Side-chain changes in a minibinder against an Enterococcaceae phosphatase domain protein

The target was an Enterococcaceae protein containing a tyrosine-specific protein phosphatase domain, and the sequence used may cover just one domain. Its site combined helices and loops, with leucines and methionines lying among polar residues.

Target sequence: MDTLVNFRDLGDIVTLDNKKVVPHQFLRSGEVVNISEKDKETLTKIYGLKKIIDFRGDTEASQSPDDTLVGVIYEHIDILGESANQGASLEELLSPKYDPKKAMMTIYEELVLSENAQKGYSKFLSDFINQPNETTLFHCFAGKDRTGFGAALILHSLNVSRKAIEEDYLKTNESRKPANQAILAEMKEKGASEKQMSNMLIMLNVDKAYLDYAFELIETHYNSVENYFTTVLNLPETFSEDMKKLYTI

Starting binder, 68 residues: MTEEEQKEEIKEAMINFYMLYHIFGDKINALEVLIDKFKRLAKELPEQREYAEKKIKEYEEEIERIRQ

Predicted complex (target, then binder):
């Protein structure tokens, strides 16, 4: 992909029972905005894309609408809602105690615990069993946090090991490296300090600790990911069995 | 607060805005945060009021461009 940032197919990831996630089914990326006609053709003709799920907030999506792809259904599932901490308070930005890793950890708390995120991921996951076999690209702004947690939930339901889930999650740091370097170069030209550059790099990356924290929160509040699926996300008791039957080979 | 300290605080706020602008993708919300910062500076730092009001107007115009 030349213009679609942080794109990958979750296919061929190996499960604990030595099956593989079916290719050309679960696609993830950053926002689908101003992508080349070549990338649009790759999505529709090579991958057979049928559906785009946009996790961005209402204002993100309205300010930078996704490109239209012929024959592809667009669905907007605002994971974080208007109550998200996407706009840091002025006091936080000015604080000498600003801690970018703690700010990122707070986002993952919202992804797991907020009612809005739970409803969004419930809809997202339930569609894979209620409307099966539709090649789906899911994304947020950068394709790292809202998208990365969504991917982790899919892969867990397919019996992928935690280690393999983390390996996919961390691919974002390499996939986004050119875009992140361009942002940091511009900040340096504008006079950002070494501290500001370091903070920005932390915020632009993902860290294994964030995903670990999300799963720890599930376990401490809801006992298990399986219980989270059934009692919090209201997915059927057979959800993981159905997902594995449909999407592993 | 000295004039040099005021300039440094403004510069830091603009860099922190730039960080926010690129991380979360909500450009209008990022501009609104920055507008609120400059409204506060205009009240607290009389010597910077004209500059702050100019920046506020620039950011409000950018929001209008994005909404179109």
């Amino acid at each position: 992909m030349d213009t679609l940032v942080n794109f990958r197919d979750l296919g061929d990831i190996v499960t604990l029972d030595n099956k593989k996630v079916v290719p050309h089914q679960f696609l993830r990326s950053g926002e689908v905005v101003n992508i080349s006609e070549k990338d649009k053709e790759t999505l529709t003709k090579i991958y057979g894309l049928k559906k785009i799920i946009d996790f961005r907030g209402d204002t993100e999506a309205s300010q930078s609408p996704d490109d239209t792809l012929v024959g592809v259904i667009y669905e907007h599932i605002d994971i974080l809602g208007e109550s998200a901490n996407q706009g840091a308070s002025l006091e936080e930005l000015l604080s000498p105690k600003y801690d970018p890793k703690k700010a990122m950890m707070t986002i993952y708390e919202e992804l797991v615990l907020s009612e809005n995120a739970q409803k969004g991921y419930s809809k997202f996951l339930s569609d894979f069993i209620n409307q099966p076999n539709e090649t789906t690209l899911f994304h947020c702004f950068a394709g790292k946090d809202r998208t990365g947690f969504g991917a982790a939930l899919i892969l867990h339901s397919l019996n992928v090991s935690r280690k393999a889930i983390e390996e996919d999650y961390l691919k974002t740091n390499e996939s986004r490296k050119p875009a992140n370097q361009a942002i940091l170069a511009e900040m340096k030209e504008k006079g950002a300090s070494e501290k500001q550059m370091s903070n920005m790099l932390i915020m632009l990356n993902v860290d294994k600790a964030y995903l670990d924290y999300a799963f720890e929160l599930i376990e401490t509040h809801y006992n298990s990911v399986e219980n989270y699926f059934t009692t919090v996300l209201n997915l059927p008791e057979t959800f993981s069995e159905d997902m594995k039957k449909l999407y592993t080979i | 607060m000295t004039e040099e300290e005021q300039k440094e605080e403004i510069k830091e706020a603009m860099i922190n805005f730039y960080m926010l602008y690129h991380i979360f993708g909500d450009k209008i919300n990022a501009l609104e945060v920055l507008i609120d910062k400059f409204k506060r500076l205009a009240k607290e730092l009389p010597e910077q009021r004209e500059y702050a009001e100019k920046k506020i107007k620039e950011y409000e115009e950018e929001i209008e461009r994005i909404r179109q």

All structures were computed, and each effect reflects a prediction about the interface rather than a measurement.

At the start, binder helix 1 lay against target residues from I183 to M203, while the following loop and the beginning of helix 2 met target T59 and Q63. Each variant was made from the best binder so far, called the parent.

Predicted binding by the V33→Q/K37→W variant far surpassed that of the starting design. On helix 2, V33 had only grazed target L90, and K37 had no steady partner. Q33 packed against target S89 and L90 and hydrogen-bonded to the L90 backbone, while W37 covered target L90 and L94. An amide suits an exposed backbone and an indole suits leucines, so either could have helped. Both were carried forward.

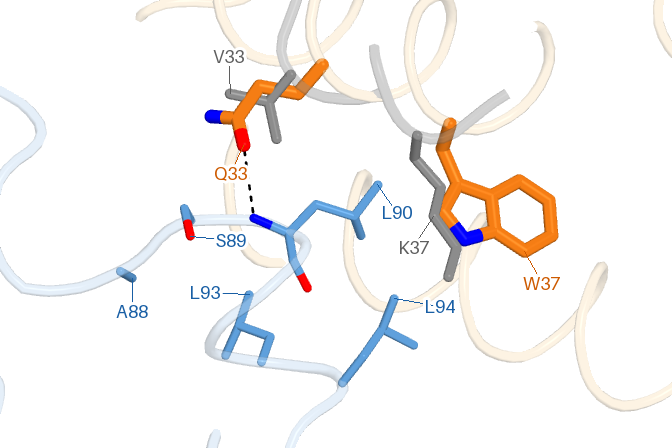
V33→Q/K37→W beside target S89, L90 and L94, with old side chains in gray, new ones in orange and target residues in blue. Dashes in these pictures mark polar contacts in a single prediction; the discussion ignores those that don't recur across predictions.

After M19→S, the binder was predicted to hold the target more loosely than the parent did. From helix 1, methionine had reached target M187, Q196, N199 and M200, whereas serine reached only M200. The short polar side chain probably left this methionine-rich patch underfilled, and M19 stayed.

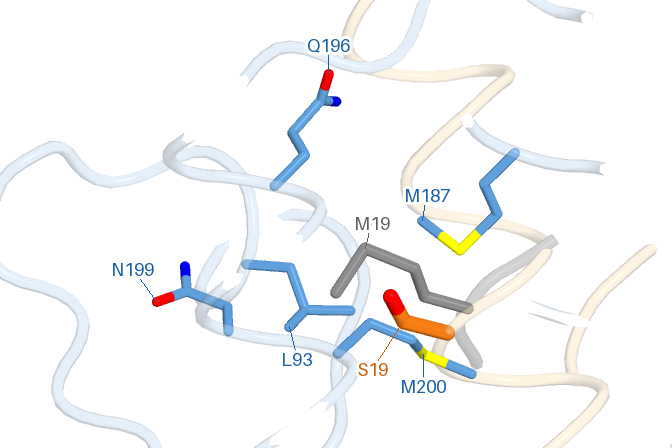
M19→S with target M187, Q196, N199 and M200.

The F24→T variant was expected to bind more strongly than the parent. At the end of helix 1, the parent's phenylalanine had rested on target A88. Threonine instead lay against target Q86, with a backbone hydrogen bond to it, and binder I23 took up the A88 contact. The smaller residue may have let the helix end settle against this target loop. This became the parent.

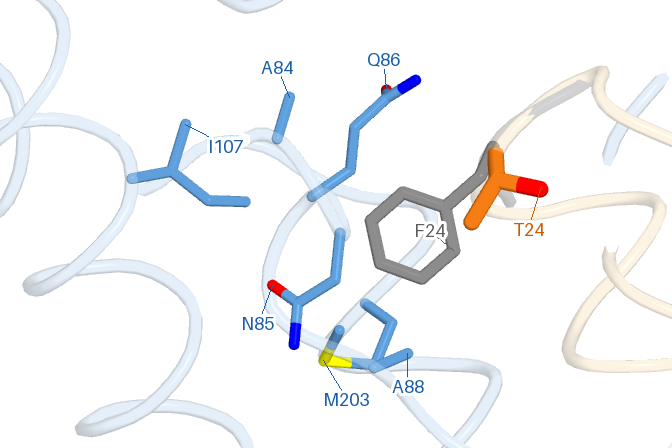
F24→T with target N85, Q86 and A88.

In terms of modelled binding, M19→W/L20→I was a large step backward. Tryptophan kept target M187 and M200 but lost L93 and Q196, while its helix 1 neighbour at 20 traded target A88 for L90 and L93. The hydrogen bonds from binder Y18 to target E186 and from binder T24 to target Q86 also disappeared. A rigid indole may have fitted poorly where methionine could bend, though the isoleucine could share the blame.

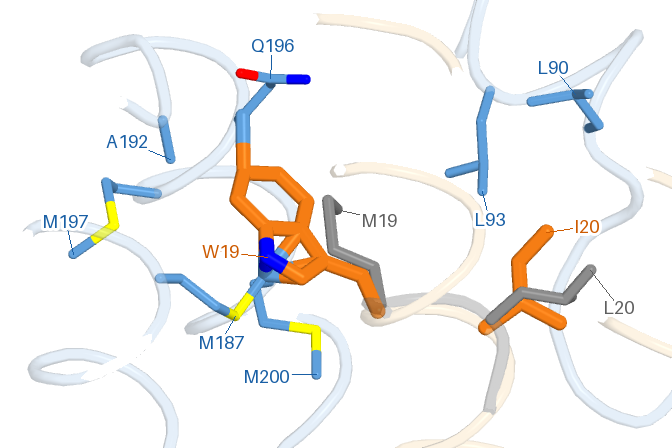
M19→W/L20→I with target L90, L93, M187 and M200.

Next came N16→V/I28→Y, which was computed to bind more weakly than the parent. On helix 1, valine added contact with target L94 but gave up asparagine's hydrogen bond to target Q196. On helix 2, tyrosine preserved the backbone hydrogen bond to target Q63 without reproducing isoleucine's packing there. Either loss might have mattered.

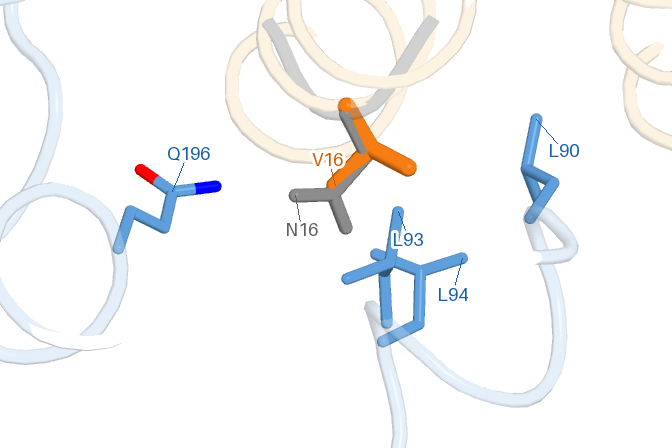
N16→V with target L90, L93, L94 and Q196.

For Y18→Q/K27→N, the prediction was a regression from the parent. The tyrosine on helix 1 had spread across target I183, E186, M187 and K190 and hydrogen-bonded to E186. Glutamine offered only a hydrogen bond to K190. Binder position 27 kept its backbone bond to target Q63, making the missing ring the likelier cause.

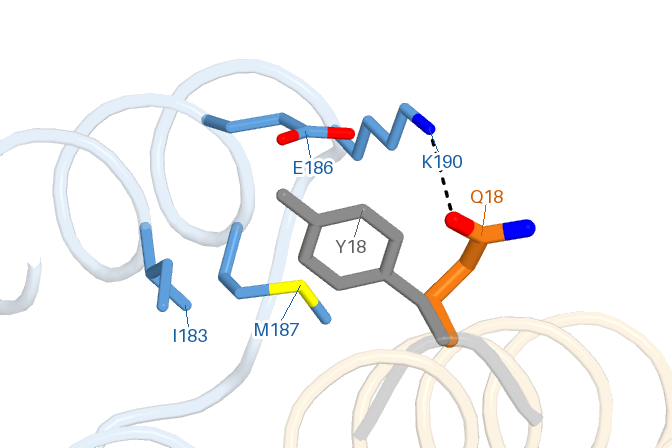
Y18→Q with target I183, E186, M187 and K190.

Modelled binding by the L20→R/D26→A variant trailed far behind the parent's. Leucine had sat against target A88 and S89, where arginine found no lasting contact. In the binder loop, alanine touched target T59 but could not replace aspartate's hydrogen bonds to T59 and Q63. The whole binder shifted, plausibly because a nonpolar anchor and a polar one went together.

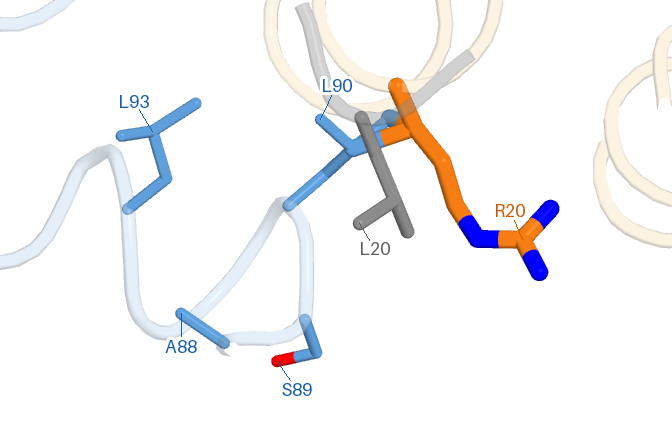
L20→R with target A88, S89, L90 and L93.

After K27→Q/Q33→H, the predicted hold on the target was looser than the parent's. The backbone bond from position 27 to target Q63 again survived. Histidine at 33, however, only brushed target L90, losing glutamine's packing and its hydrogen bond to the L90 backbone. The ring probably could not place a donor where the flexible amide had.

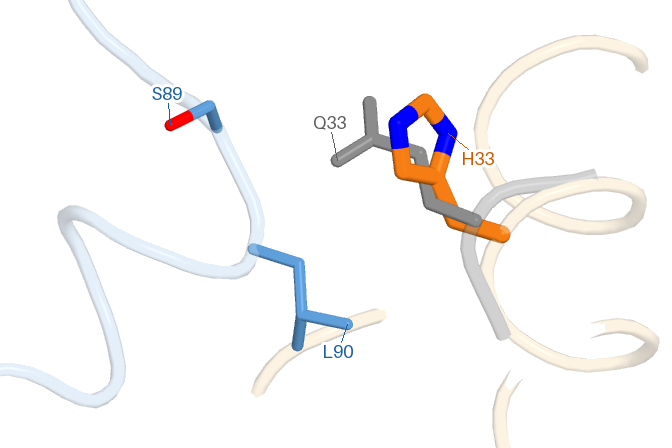
Q33→H with target S89 and L90.

The N16→M variant was expected to show weaker binding than the parent. Methionine kept target L90 and L93 and added L94, but replaced the hydrogen bond to target Q196 with simple packing. Binder E12 and I15 lost their own contacts with Q196 too. This suggested that a long side chain here disturbed its neighbours, despite touching more of the target itself.

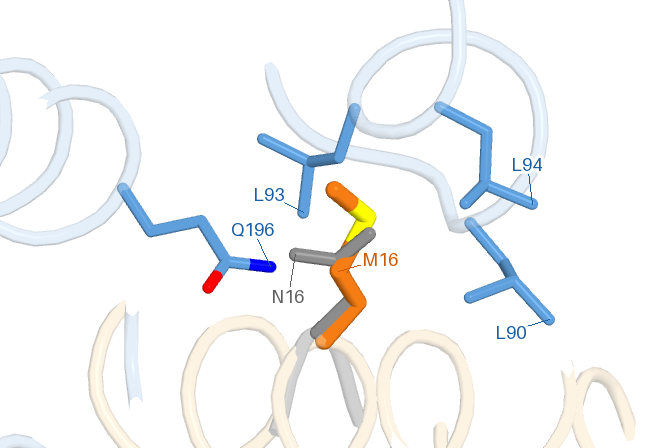
N16→M with target L90, L93, L94 and Q196.

For computed binding, I15→K/D26→L was a major step back from the parent. I15 on helix 1 had nestled against target K190, G191, A192 and Q196, and D26 had bonded to target T59 and Q63. The variant could not be placed reliably, so its contacts were unknown. A positive charge near target K190 and the removal of the loop's hydrogen-bonding group were both plausible causes.

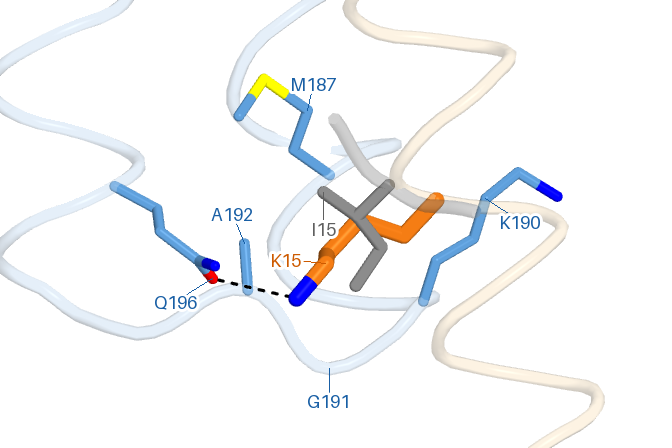
I15→K with target K190, G191, A192 and Q196.

G25→M was evaluated next and was predicted to bind far more weakly than the parent. The loop glycine had scarcely met target E60 and F141, while methionine reached target E60, L80, A84 and R146. Meanwhile, binder E12 and T24 lost their backbone hydrogen bonds to the target, and binder I23 left target A88. The added bulk may have displaced helix 1, or the turn may have needed glycine's flexibility.

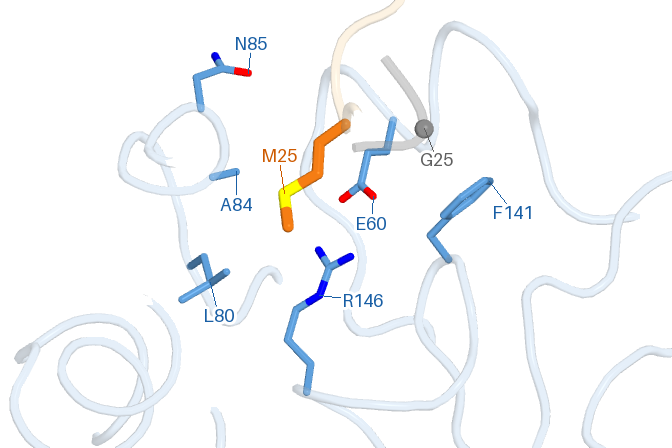
G25→M with target E60, L80, A84, F141 and R146.

For N16→A/Y18→F, the prediction was a large improvement on the parent. Alanine sat against target L90 and L94, and phenylalanine kept the ring's contacts with target I183, E186, M187 and K190. The old side chains' hydrogen bonds to target Q196 and E186 were gone, but binder L20 gained target L90 and L93, and binder I23 also reached L93. Closer nonpolar packing seemed to outweigh those bonds, although neither mutation was tested alone. Both entered the parent.

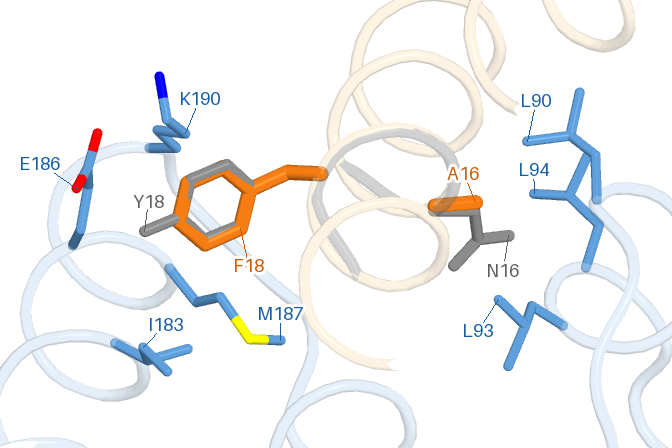
N16→A/Y18→F with target L90, L94, I183, E186, M187 and K190.

Predicted binding by the H22→N/K27→Y variant resembled that of the new parent. On helix 1, asparagine leaned on target I183 as histidine had, and tyrosine retained the backbone bond to target Q63, which needs no particular side chain. The parent was left unchanged.

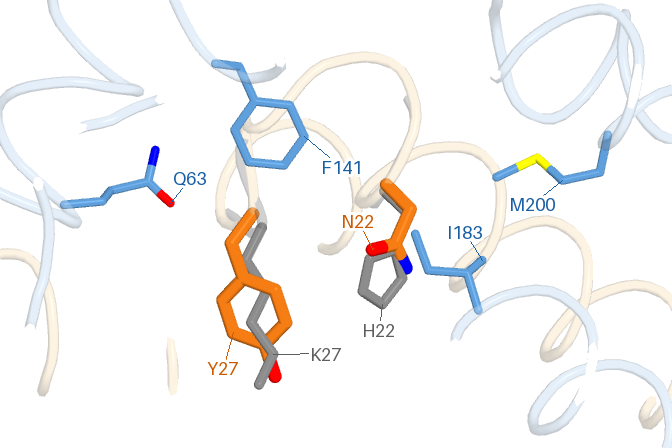
H22→N/K27→Y with target Q63, F141, I183 and M200.

After F17→L/Q33→F, the modelled binder held on far more loosely than the parent. Position 17 on helix 1 only skimmed target L90 with either residue. Phenylalanine at 33 still touched L90 but lost target S89 and the hydrogen bond to the L90 backbone. As with histidine, this pointed to a need for glutamine's amide, though F17→L might also have affected the binder's own packing.

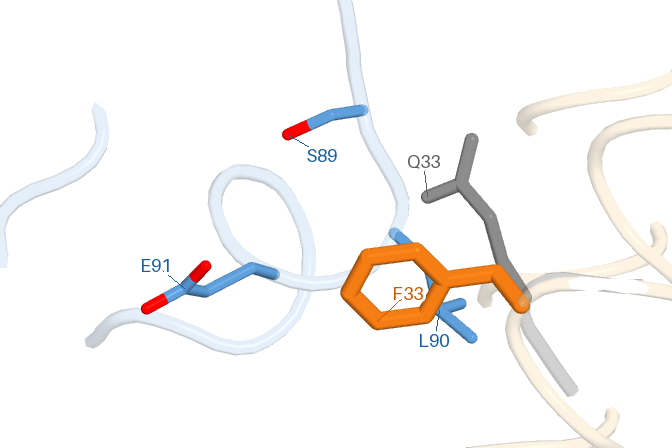
Q33→F with target S89, L90 and E91.

The E12→D/I15→V variant was expected to bind on par with the parent. Aspartate kept the backbone bond to target Q196, and valine held target K190, A192 and Q196, missing only G191. Helix 1 apparently tolerated shorter side chains of the same chemistry here, but neither was adopted.

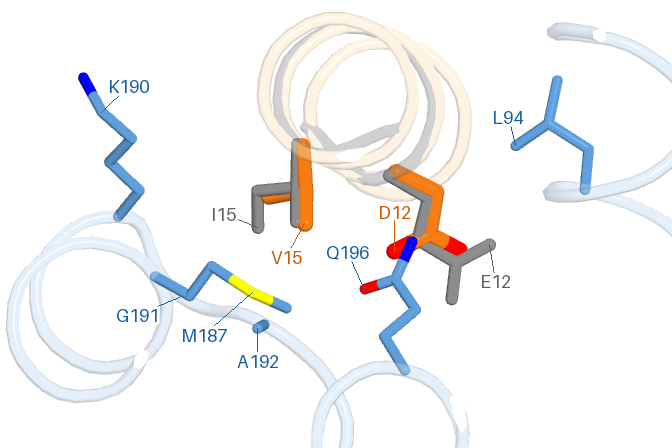
E12→D/I15→V with target K190, G191, A192 and Q196.

In terms of predicted binding, E53→L was neither a gain nor a loss. This helix 3 position made no stable contact with the target before or after, which probably explained why removing its charge mattered so little. The parent kept E53.

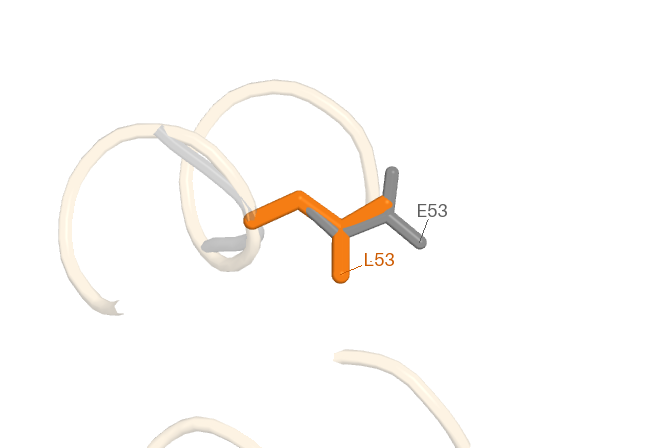
E53→L, with no target residue close enough to be drawn.

The best design overall carried N16→A/Y18→F/F24→T/V33→Q/K37→W. It was predicted to bind far better than the start, with a confidently modelled interface.

Final sequence: MTEEEQKEEIKEAMIAFFMLYHITGDKINALEQLIDWFKRLAKELPEQREYAEKKIKEYEEEIERIRQ

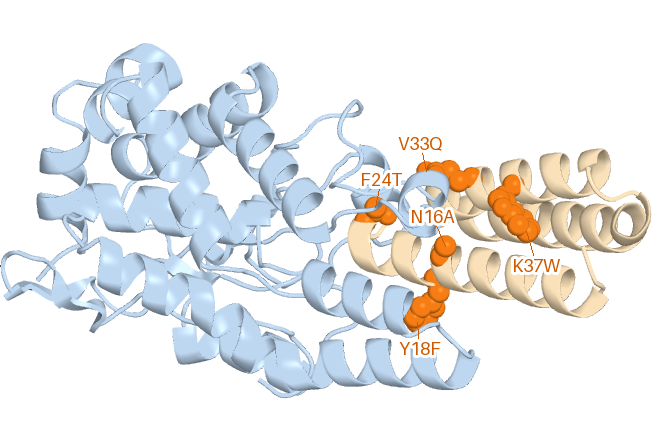
The whole final complex, with the target in pale blue, the binder in pale orange and side chains that differ from the start as orange spheres.

The predictions favored a closely fitting, mostly nonpolar face on binder helix 1. That meant isoleucine or valine at 15, an aromatic ring at 18 over target I183 and M187, flexible methionine at 19 against target M187 and M200, and A16, L20 and I23 along the target's A88 to L94 stretch. W37 on helix 2 added cover on target L90.

Around that face, they favored specific polar contacts: binder T24 at target Q86, binder D26 at target T59 and Q63, and binder Q33 at the target L90 backbone. Binder R40 also formed a salt bridge with target E91, though it was never varied. Binder positions 12, 22, 27 and 53 each tolerated a substitution.

The changes to avoid were bulk at binder positions 16 and 25 and a small polar residue at 19. Judging only from paired mutations, the predictions also disfavored positive charge at 15 or 20, tryptophan at 19, loss of the ring at 18, nonpolar residues at 26 and rings at 33.